The target is an insertion element IS150 protein InsJ-like helix-turn-helix domain-containing protein from Eubacteriales, possibly represented here by a single domain. The site is largely helical, with adjoining loop residues, and mixes hydrophobic and charged side chains. The binder is a 125-residue nanobody. No measurements enter this account; all structures and outcomes are predicted.

Target sequence: MPKGKPNKKYTGEFKQKVVETIQANKLSYSEATRIYDIRDIGIIHRWERIYLEEGPEGLYVERRGRACSVNGVIDL

Starting design: QVQLVESGGGSVQAGGSLRLSCVASGDISNIFMMGWFRQAPGKEREGVAALKVWTGRTYYADSVKGRFTVSLDNAKNTVYLQMNSLKPEDTALYYCAARFFSRNLGFRPENMNYWGQGTQVTVSA

Predicted complex (target, then binder):
């Protein structure tokens, strides 16, 4: 259970815009955080990974809690 | 092709308020920044207020901080400039402007891709 501030929630549209801008302009993740006023560089890395693996549709899926789901993913 | 149409200009006494509107239409999905410039007779066009359309972060000229507020209504594709505590030196032709993303460009007249026609604001003493 998180004890601090709630995580900022981003729309799928915003995530897609960020990732596609990075790719089109060959931005570093650090540049993208400054340009898009994002505090956590790691979240951009995750968005790009999702985009590359699942396409832009993957960025519109709510993943909190589901990343810890009981879908049988066990410590492998 | 983007079209920007300003409205809301007019005459007001010092201390008064006006709200300018700028409606964007056309291929607006790639606009990165929008905002307002102004030009008084015999002066260079200067930046007044701007925002990043995707994040909402705002920027203001020092001369208008605390008096003017720039905002965006995404549902209407409209950028507003709320001008409070107006002074005679705010008298100018106000232009809405927009630009695409570029890594190294600031909010300057020479970097804008699209301009509105301008709306006159006149503040009398």
């Amino acid at each position: 259970m998180p004890k601090g501030k709630p995580n900022k929630k981003y729309t799928g549209e915003f995530k897609q815009k960020v990732v596609e801008t990075i790719q089109a302009n060959k931005l570093s993740y650090s540049e993208a955080t400054r340009i898009y006023d994002i505090r956590d560089i790691g979240i951009i890395h995750r968005w790009e990974r999702i985009y590359l693996e699942e396409g832009p549709e993957g960025l519109y899926v709510e993943r909190r809690g589901r990343a810890c789901s009981v879908n049988g993913v066990i410590d492998l | 092709q983007v079209q920007l149409v300003e409205s809301g200009g007019g005459s007001v006494q010092a201390g008064g308020s006006l709200r300018l509107s700028c409606v964007a239409s056309g291929d607006i999905s790639n606009i990165f920044m929008m905002g307002w410039f102004r030009q008084a007779p015999g002066k260079e066009r200067e930046g007044v207020a701007a925002l990043k359309v995707w994040t909402g972060r705002t920027y203001y000229a020092d001369s208008v901080k605390g008096r003017f507020t720039v905002s965006l209504d995404n549902a209407k594709n409209t950028v507003y400039l709320q001008m409070n505590s107006l002074k005679p030196e705010d008298t100018a032709l106000y232009y809405c402007a927009a630009r695409f993303f570029s890594r190294n460009l600031g909010f300057r007249p020479e970097n804008m891709n699209y301009w509105g026609q301008g709306t006159q604001v006149t503040v009398s003493a």

Numbering is sequential along each chain and follows no antibody scheme. In the starting binder's CDR1, Asn30 hydrogen-bonds to target Lys17, and Phe32 rests on target Ile35 and Tyr36. In CDR2, Lys52, Thr55 and Arg57 surround target Asp37, while Trp54 lies beside target Phe14. In CDR3, Phe101 and Arg103 meet the surface around target Leu27. Each candidate is made from, and compared with, the best design so far, called the working design.

## Candidate 1

Bearing the Arg103 to Tyr change, the binder is predicted to bind far less strongly. The arginine forms a salt bridge with target Glu31, lies against Leu27 and hydrogen-bonds to the backbone of Asn25 and Lys26. The variant cannot be placed reliably, plausibly because a neutral ring cannot reproduce this polar network.

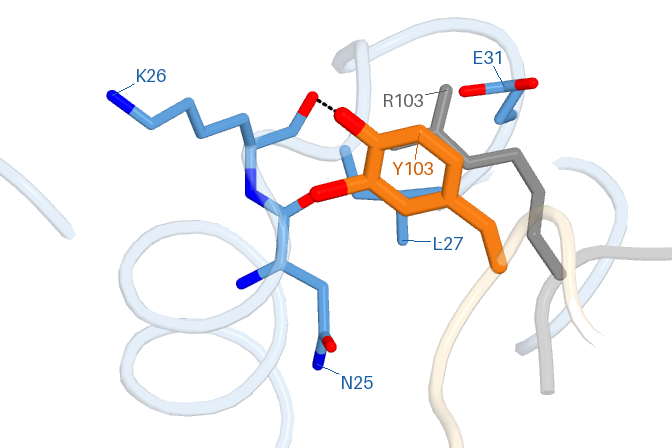
Arg103 to Tyr, with the old side chain in gray, the new one in orange, and target Asn25, Lys26, Leu27 and Glu31 in blue. These views use one predicted model apiece and draw its polar contacts as dashes; the discussion ignores those that don't recur across predictions.

## Candidate 2

Once Trp54 to Phe is in the sequence, affinity is expected to be much lower. The CDR2 tryptophan spans target Glu13, Phe14, Lys17 and Tyr36. Phenylalanine yields no dependable binding geometry, suggesting that its smaller ring covers too little of this patch.

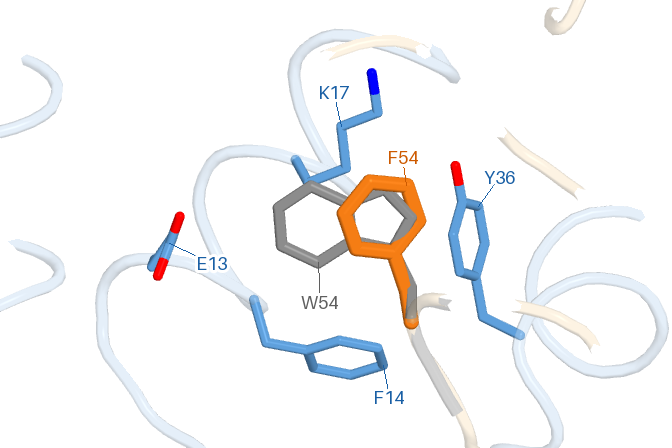
Trp54 to Phe, overlaid on the earlier pose, with target Glu13, Phe14, Lys17 and Tyr36.

## Candidate 3

With Arg103 to Ile, modelled binding gets worse. Isoleucine could in principle suit target Leu27, but its side chain offers neither a charge for target Glu31 nor hydrogen bonds for the nearby backbone. Its actual placement is uncertain, and arginine stays.

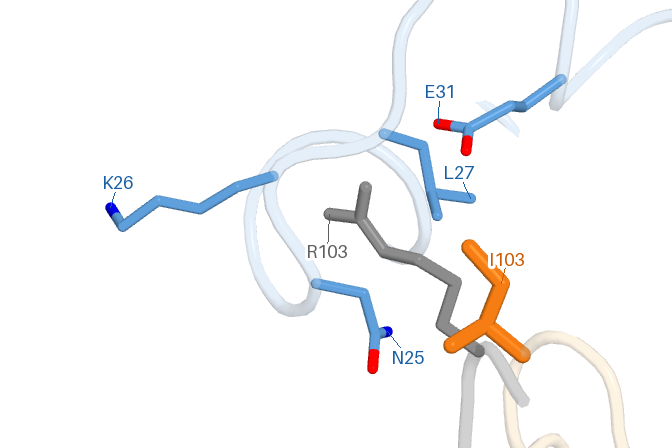
Arg103 to Ile, with target Asn25, Lys26, Leu27 and Glu31.

## Candidate 4

For Phe32 to Pro, predicted affinity shows a steep decline from the working design. The ring that lay on target Ile35 and Tyr36 is gone, and no convincing complex emerges. Proline also restricts the backbone, so distortion of CDR1 may contribute.

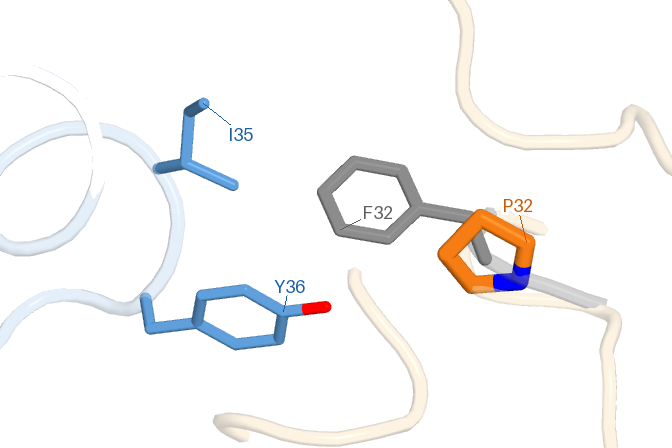
Phe32 to Pro, overlaid on the earlier pose, with target Ile35 and Tyr36.

## Candidate 5

Introducing Phe101 to Ser greatly lowers the binder's computed affinity. This CDR3 phenylalanine sits among target Thr21, Asn25, Leu27 and Ile35. The variant's contacts are unresolved, but serine is probably too small and polar for this partly hydrophobic surface.

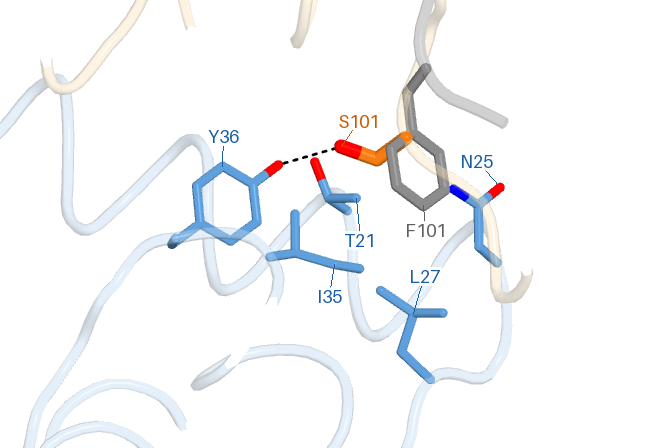
Phe101 to Ser, with target Thr21, Asn25, Leu27, Ile35 and Tyr36.

## Candidate 6

Bearing Phe32 to Val and Thr55 to Val, the binder is predicted to bind much more weakly. The first change shrinks the side chain facing target Ile35 and Tyr36, and the second removes the hydroxyl that bonds to target Asp37. The complex is poorly defined, and either change or both could be responsible.

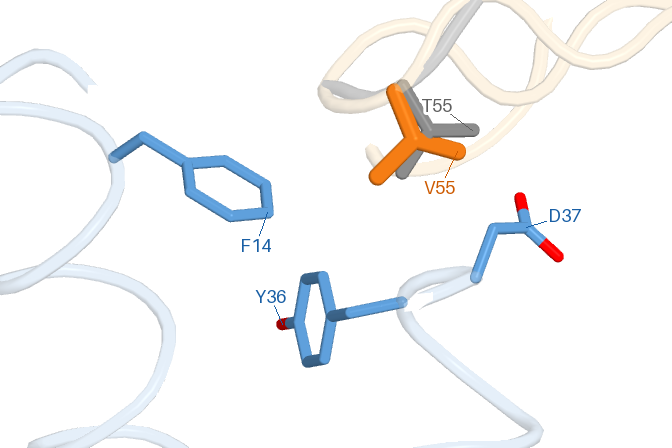
Thr55 to Val, overlaid on the earlier pose, with target Phe14, Tyr36 and Asp37.

## Candidate 7

Once Arg103 to Asn is in place, expected affinity is far lower. Asparagine can donate hydrogen bonds, yet the variant finds no reliable fit. Together with tyrosine and isoleucine, it suggests that bridging target Glu31 and the backbone around Asn25 takes arginine's reach and positive charge.

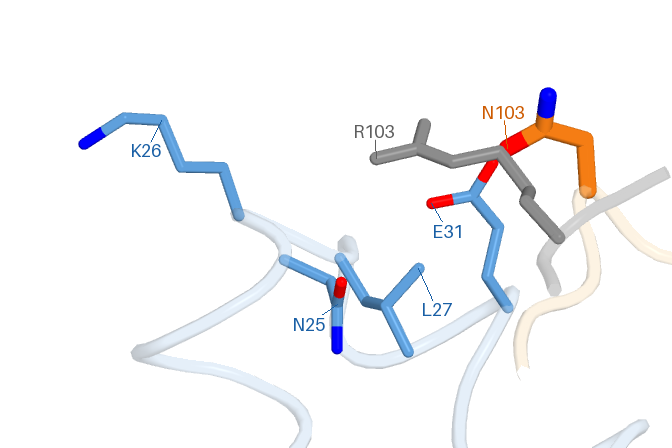
Arg103 to Asn, with target Asn25, Lys26, Leu27 and Glu31.

## Candidate 8

With Phe32 to Glu, modelled binding gets better. The glutamate gives up contact with target Ile35 but still lies against Tyr36, now hydrogen-bonding to it and forming a salt bridge with target Lys17. Elsewhere, the backbone of binder Arg103 gains a hydrogen bond to target Arg34, while the bonds from binder Asn30 to target Lys17 and from binder Arg103 to the target Lys26 backbone disappear.

A carboxylate can satisfy both a lysine amine and a tyrosine hydroxyl, which probably outweighs the lost aromatic packing. Glu32 enters the working design.

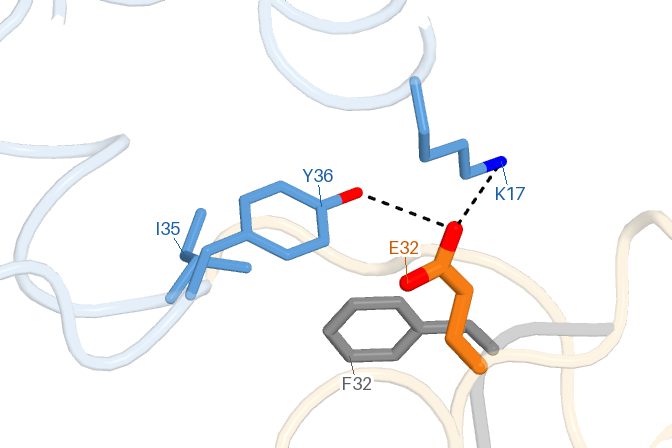
Phe32 to Glu, with target Lys17, Ile35 and Tyr36.

## Candidate 9

For Ser29 to Tyr, predicted affinity falls far below that of the working design. The CDR1 serine only grazes target Lys17, and the tyrosine variant has no trustworthy placement. So marginal an original contact does not explain the loss.

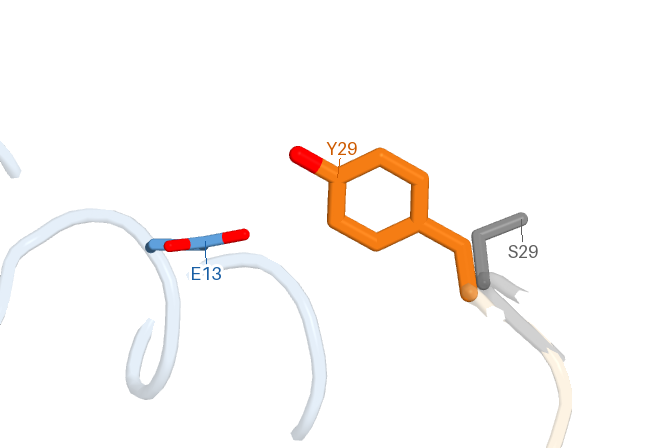
Ser29 to Tyr, overlaid on the earlier pose, with target Glu13.

## Candidate 10

Introducing Glu32 to Leu lowers computed affinity. Leucine touches target Ile35, as phenylalanine did, but forfeits the salt bridge to Lys17 and the hydrogen bond to Tyr36. Binder Asn30 and the Ser29 backbone pick up hydrogen bonds to target Lys17, while binder Thr55 loses contact with target Tyr36. These neutral bonds apparently do not make up for the charge pair, and Glu32 stays.

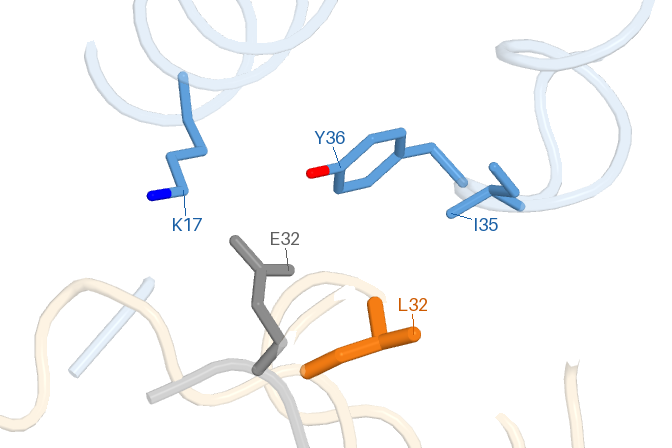
Glu32 to Leu, with target Lys17, Ile35 and Tyr36.

## Candidate 11

Bearing Ser29 to Tyr and Thr55 to Ser, the binder is predicted to bind far less strongly. Serine keeps the hydroxyl but lacks the methyl group of the threonine, which contacts target Phe14, Tyr36 and Asp37. No new contacts can be assigned. Tyr29 alone causes a large loss in this background, so the result says little about Ser55.

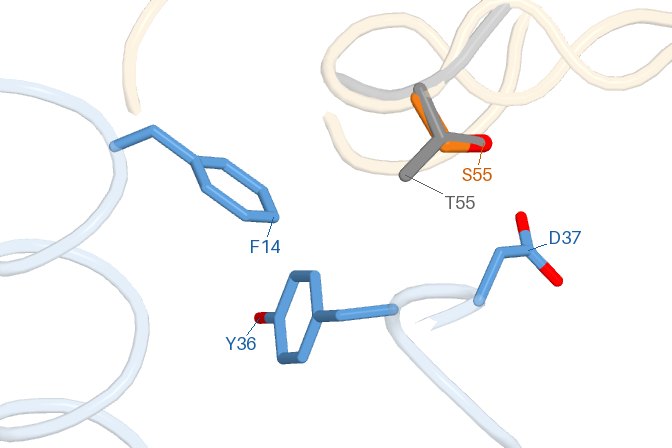
Thr55 to Ser, overlaid on the earlier pose, with target Phe14, Tyr36 and Asp37.

## Candidate 12

Once Trp54 to Phe and Thr55 to Tyr are in the sequence, affinity is expected to be much lower. Both original residues touch target Phe14, and shrinking one while enlarging its neighbour leaves the binding geometry uncertain. Phe54 was already unfavorable alone, so the tyrosine's share is unknown.

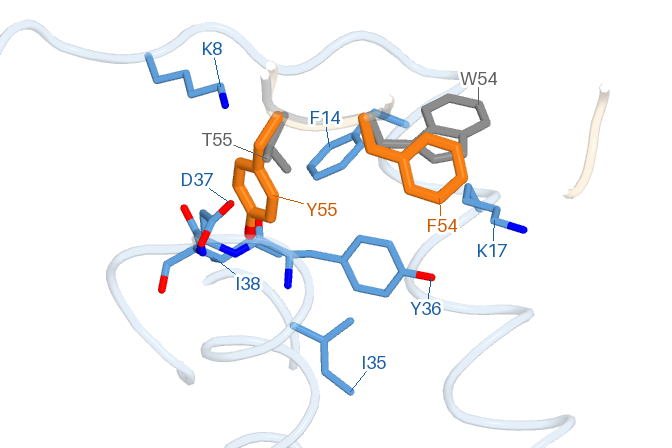
Trp54 to Phe and Thr55 to Tyr, overlaid on the earlier pose, with target Lys8, Phe14, Lys17, Ile35, Tyr36, Asp37 and Ile38.

## Candidate 13

With Trp54 to His and Arg103 to Pro, modelled binding gets far worse. The pair removes both the broad ring over target Glu13, Phe14 and Lys17 and the salt bridge to target Glu31. Disturbing CDR2 and CDR3 together probably explains the lack of a well-defined complex, though the effects cannot be separated.

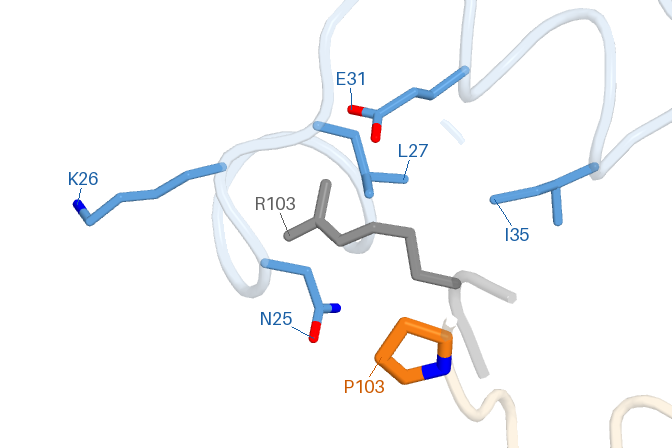
Arg103 to Pro, overlaid on the earlier pose, with target Asn25, Lys26, Leu27, Glu31 and Ile35.

## Candidate 14

For Thr55 to Asn, predicted affinity declines sharply from the working design. Threonine hydrogen-bonds to target Asp37 while fitting against Phe14 and Tyr36. The variant cannot be positioned with confidence; its longer amide may crowd these rings or present its donor at an unsuitable distance.

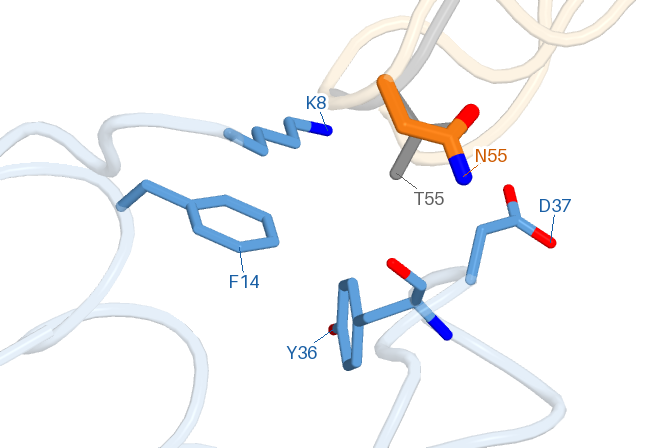
Thr55 to Asn, overlaid on the earlier pose, with target Lys8, Phe14, Tyr36 and Asp37.

## Candidate 15

Introducing Phe101 to Leu and Asn104 to Asp raises computed affinity. Leucine retains the contacts with target Thr21, Asn25, Leu27 and Ile35, so an aromatic ring appears unnecessary there. Binder Asn104 only brushes target Arg34, and the aspartate makes no persistent target contact. Binder Leu105 now settles against target Arg34 and Ile35, while the backbone bond from binder Arg103 to Arg34 is lost.

A small rearrangement of CDR3 may account for the gain, but neither change can be credited alone. Both join Glu32 in the working design.

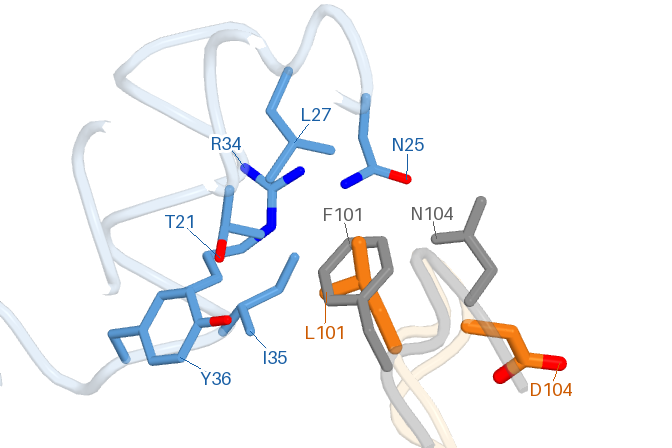
Phe101 to Leu and Asn104 to Asp, with target Thr21, Asn25, Leu27, Arg34, Ile35 and Tyr36.

## Candidate 16

Bearing Thr55 to Ser, the binder is predicted to bind with about the same strength. Serine still touches and hydrogen-bonds to target Asp37, although the packing against Phe14 and Tyr36 is lost. A compact hydroxyl-bearing side chain thus seems to matter more than the methyl group. The working design keeps Thr55.

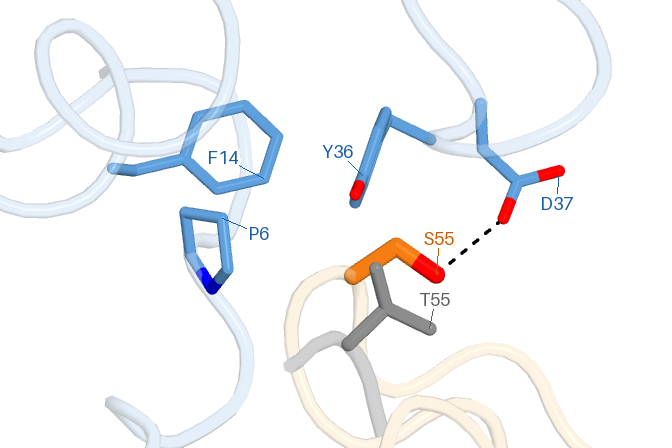
Thr55 to Ser, with target Pro6, Phe14, Tyr36 and Asp37.

## Candidate 17

Once Trp54 to His is in place, expected affinity is far lower. Histidine preserves a ring nitrogen, but no reliable arrangement replaces tryptophan's contacts with target Glu13, Phe14, Lys17 and Tyr36. As with phenylalanine, the likely shortfall is the surface area of a single ring.

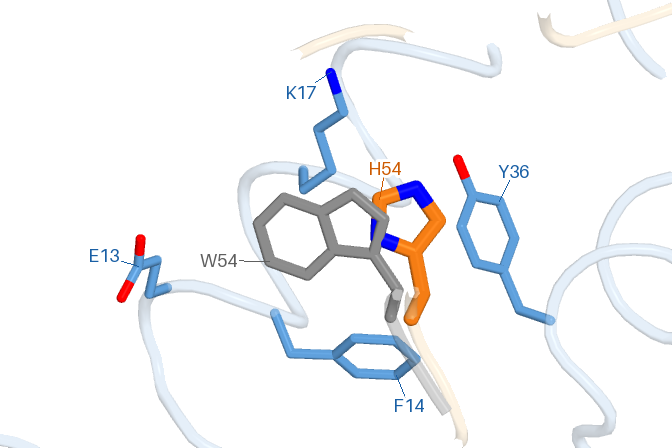
Trp54 to His, with target Glu13, Phe14, Lys17 and Tyr36.

## Candidate 18

With Ser29 to Tyr in the current working design, modelled binding stays about where it was. Tyrosine lies against target Lys17, which serine scarcely reaches, but brings no evident benefit, so Ser29 stays. The same change was very costly before Leu101 and Asp104 arrived. Its effect therefore appears to depend on the background, in a way the contacts do not explain.

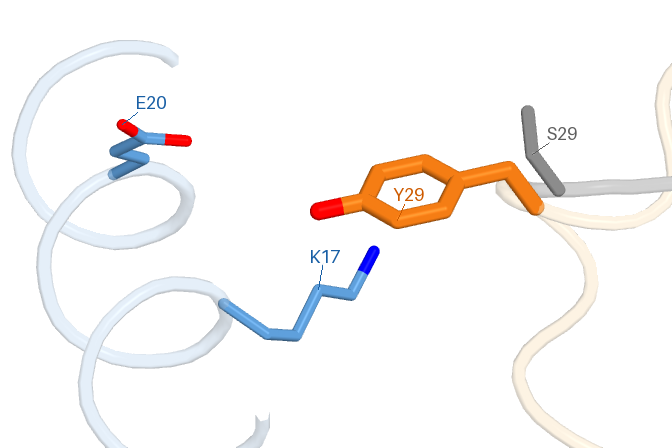
Ser29 to Tyr, with target Lys17 and Glu20.

## Final design

The best design is candidate 15, which carries Phe32 to Glu, Phe101 to Leu and Asn104 to Asp. It is predicted to bind far better than the starting design, and its interface is modelled with moderate confidence.

Final sequence: QVQLVESGGGSVQAGGSLRLSCVASGDISNIEMMGWFRQAPGKEREGVAALKVWTGRTYYADSVKGRFTVSLDNAKNTVYLQMNSLKPEDTALYYCAARFLSRDLGFRPENMNYWGQGTQVTVSA

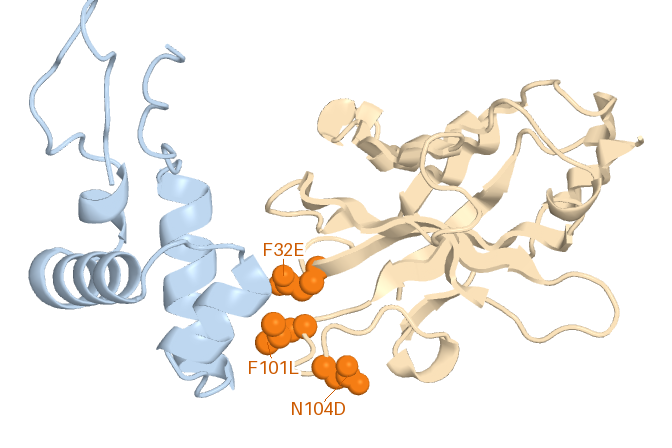
The final complex, with the target in pale blue, the binder in pale orange and the side chains that differ from the start as orange spheres.

## What the target wants from a binder

The predictions favor hydrophobic packing flanked by complementary charges. The packing comes from tryptophan at binder position 54, over the patch around target Phe14, and from a sizeable nonpolar residue such as leucine at 101, against target Leu27 and Ile35. Binder Leu105 extends it to target Arg34 in the design carrying Leu101 and Asp104.

Among polar residues, they favor glutamate at binder position 32 for target Lys17 and Tyr36, arginine at 103 for target Glu31 and the Asn25 backbone, and threonine or serine at 55 for target Asp37. Binder Lys52 and Arg57 also form salt bridges with Asp37, and Lys52 bonds to the target backbone at Arg34 and Ile35, although neither position is varied here.

The predictions disfavor smaller rings at binder position 54, neutral replacements at 103, serine at 101, asparagine at 55, and proline or a return to hydrophobic residues at 32. Tyrosine at 29 is at best neutral.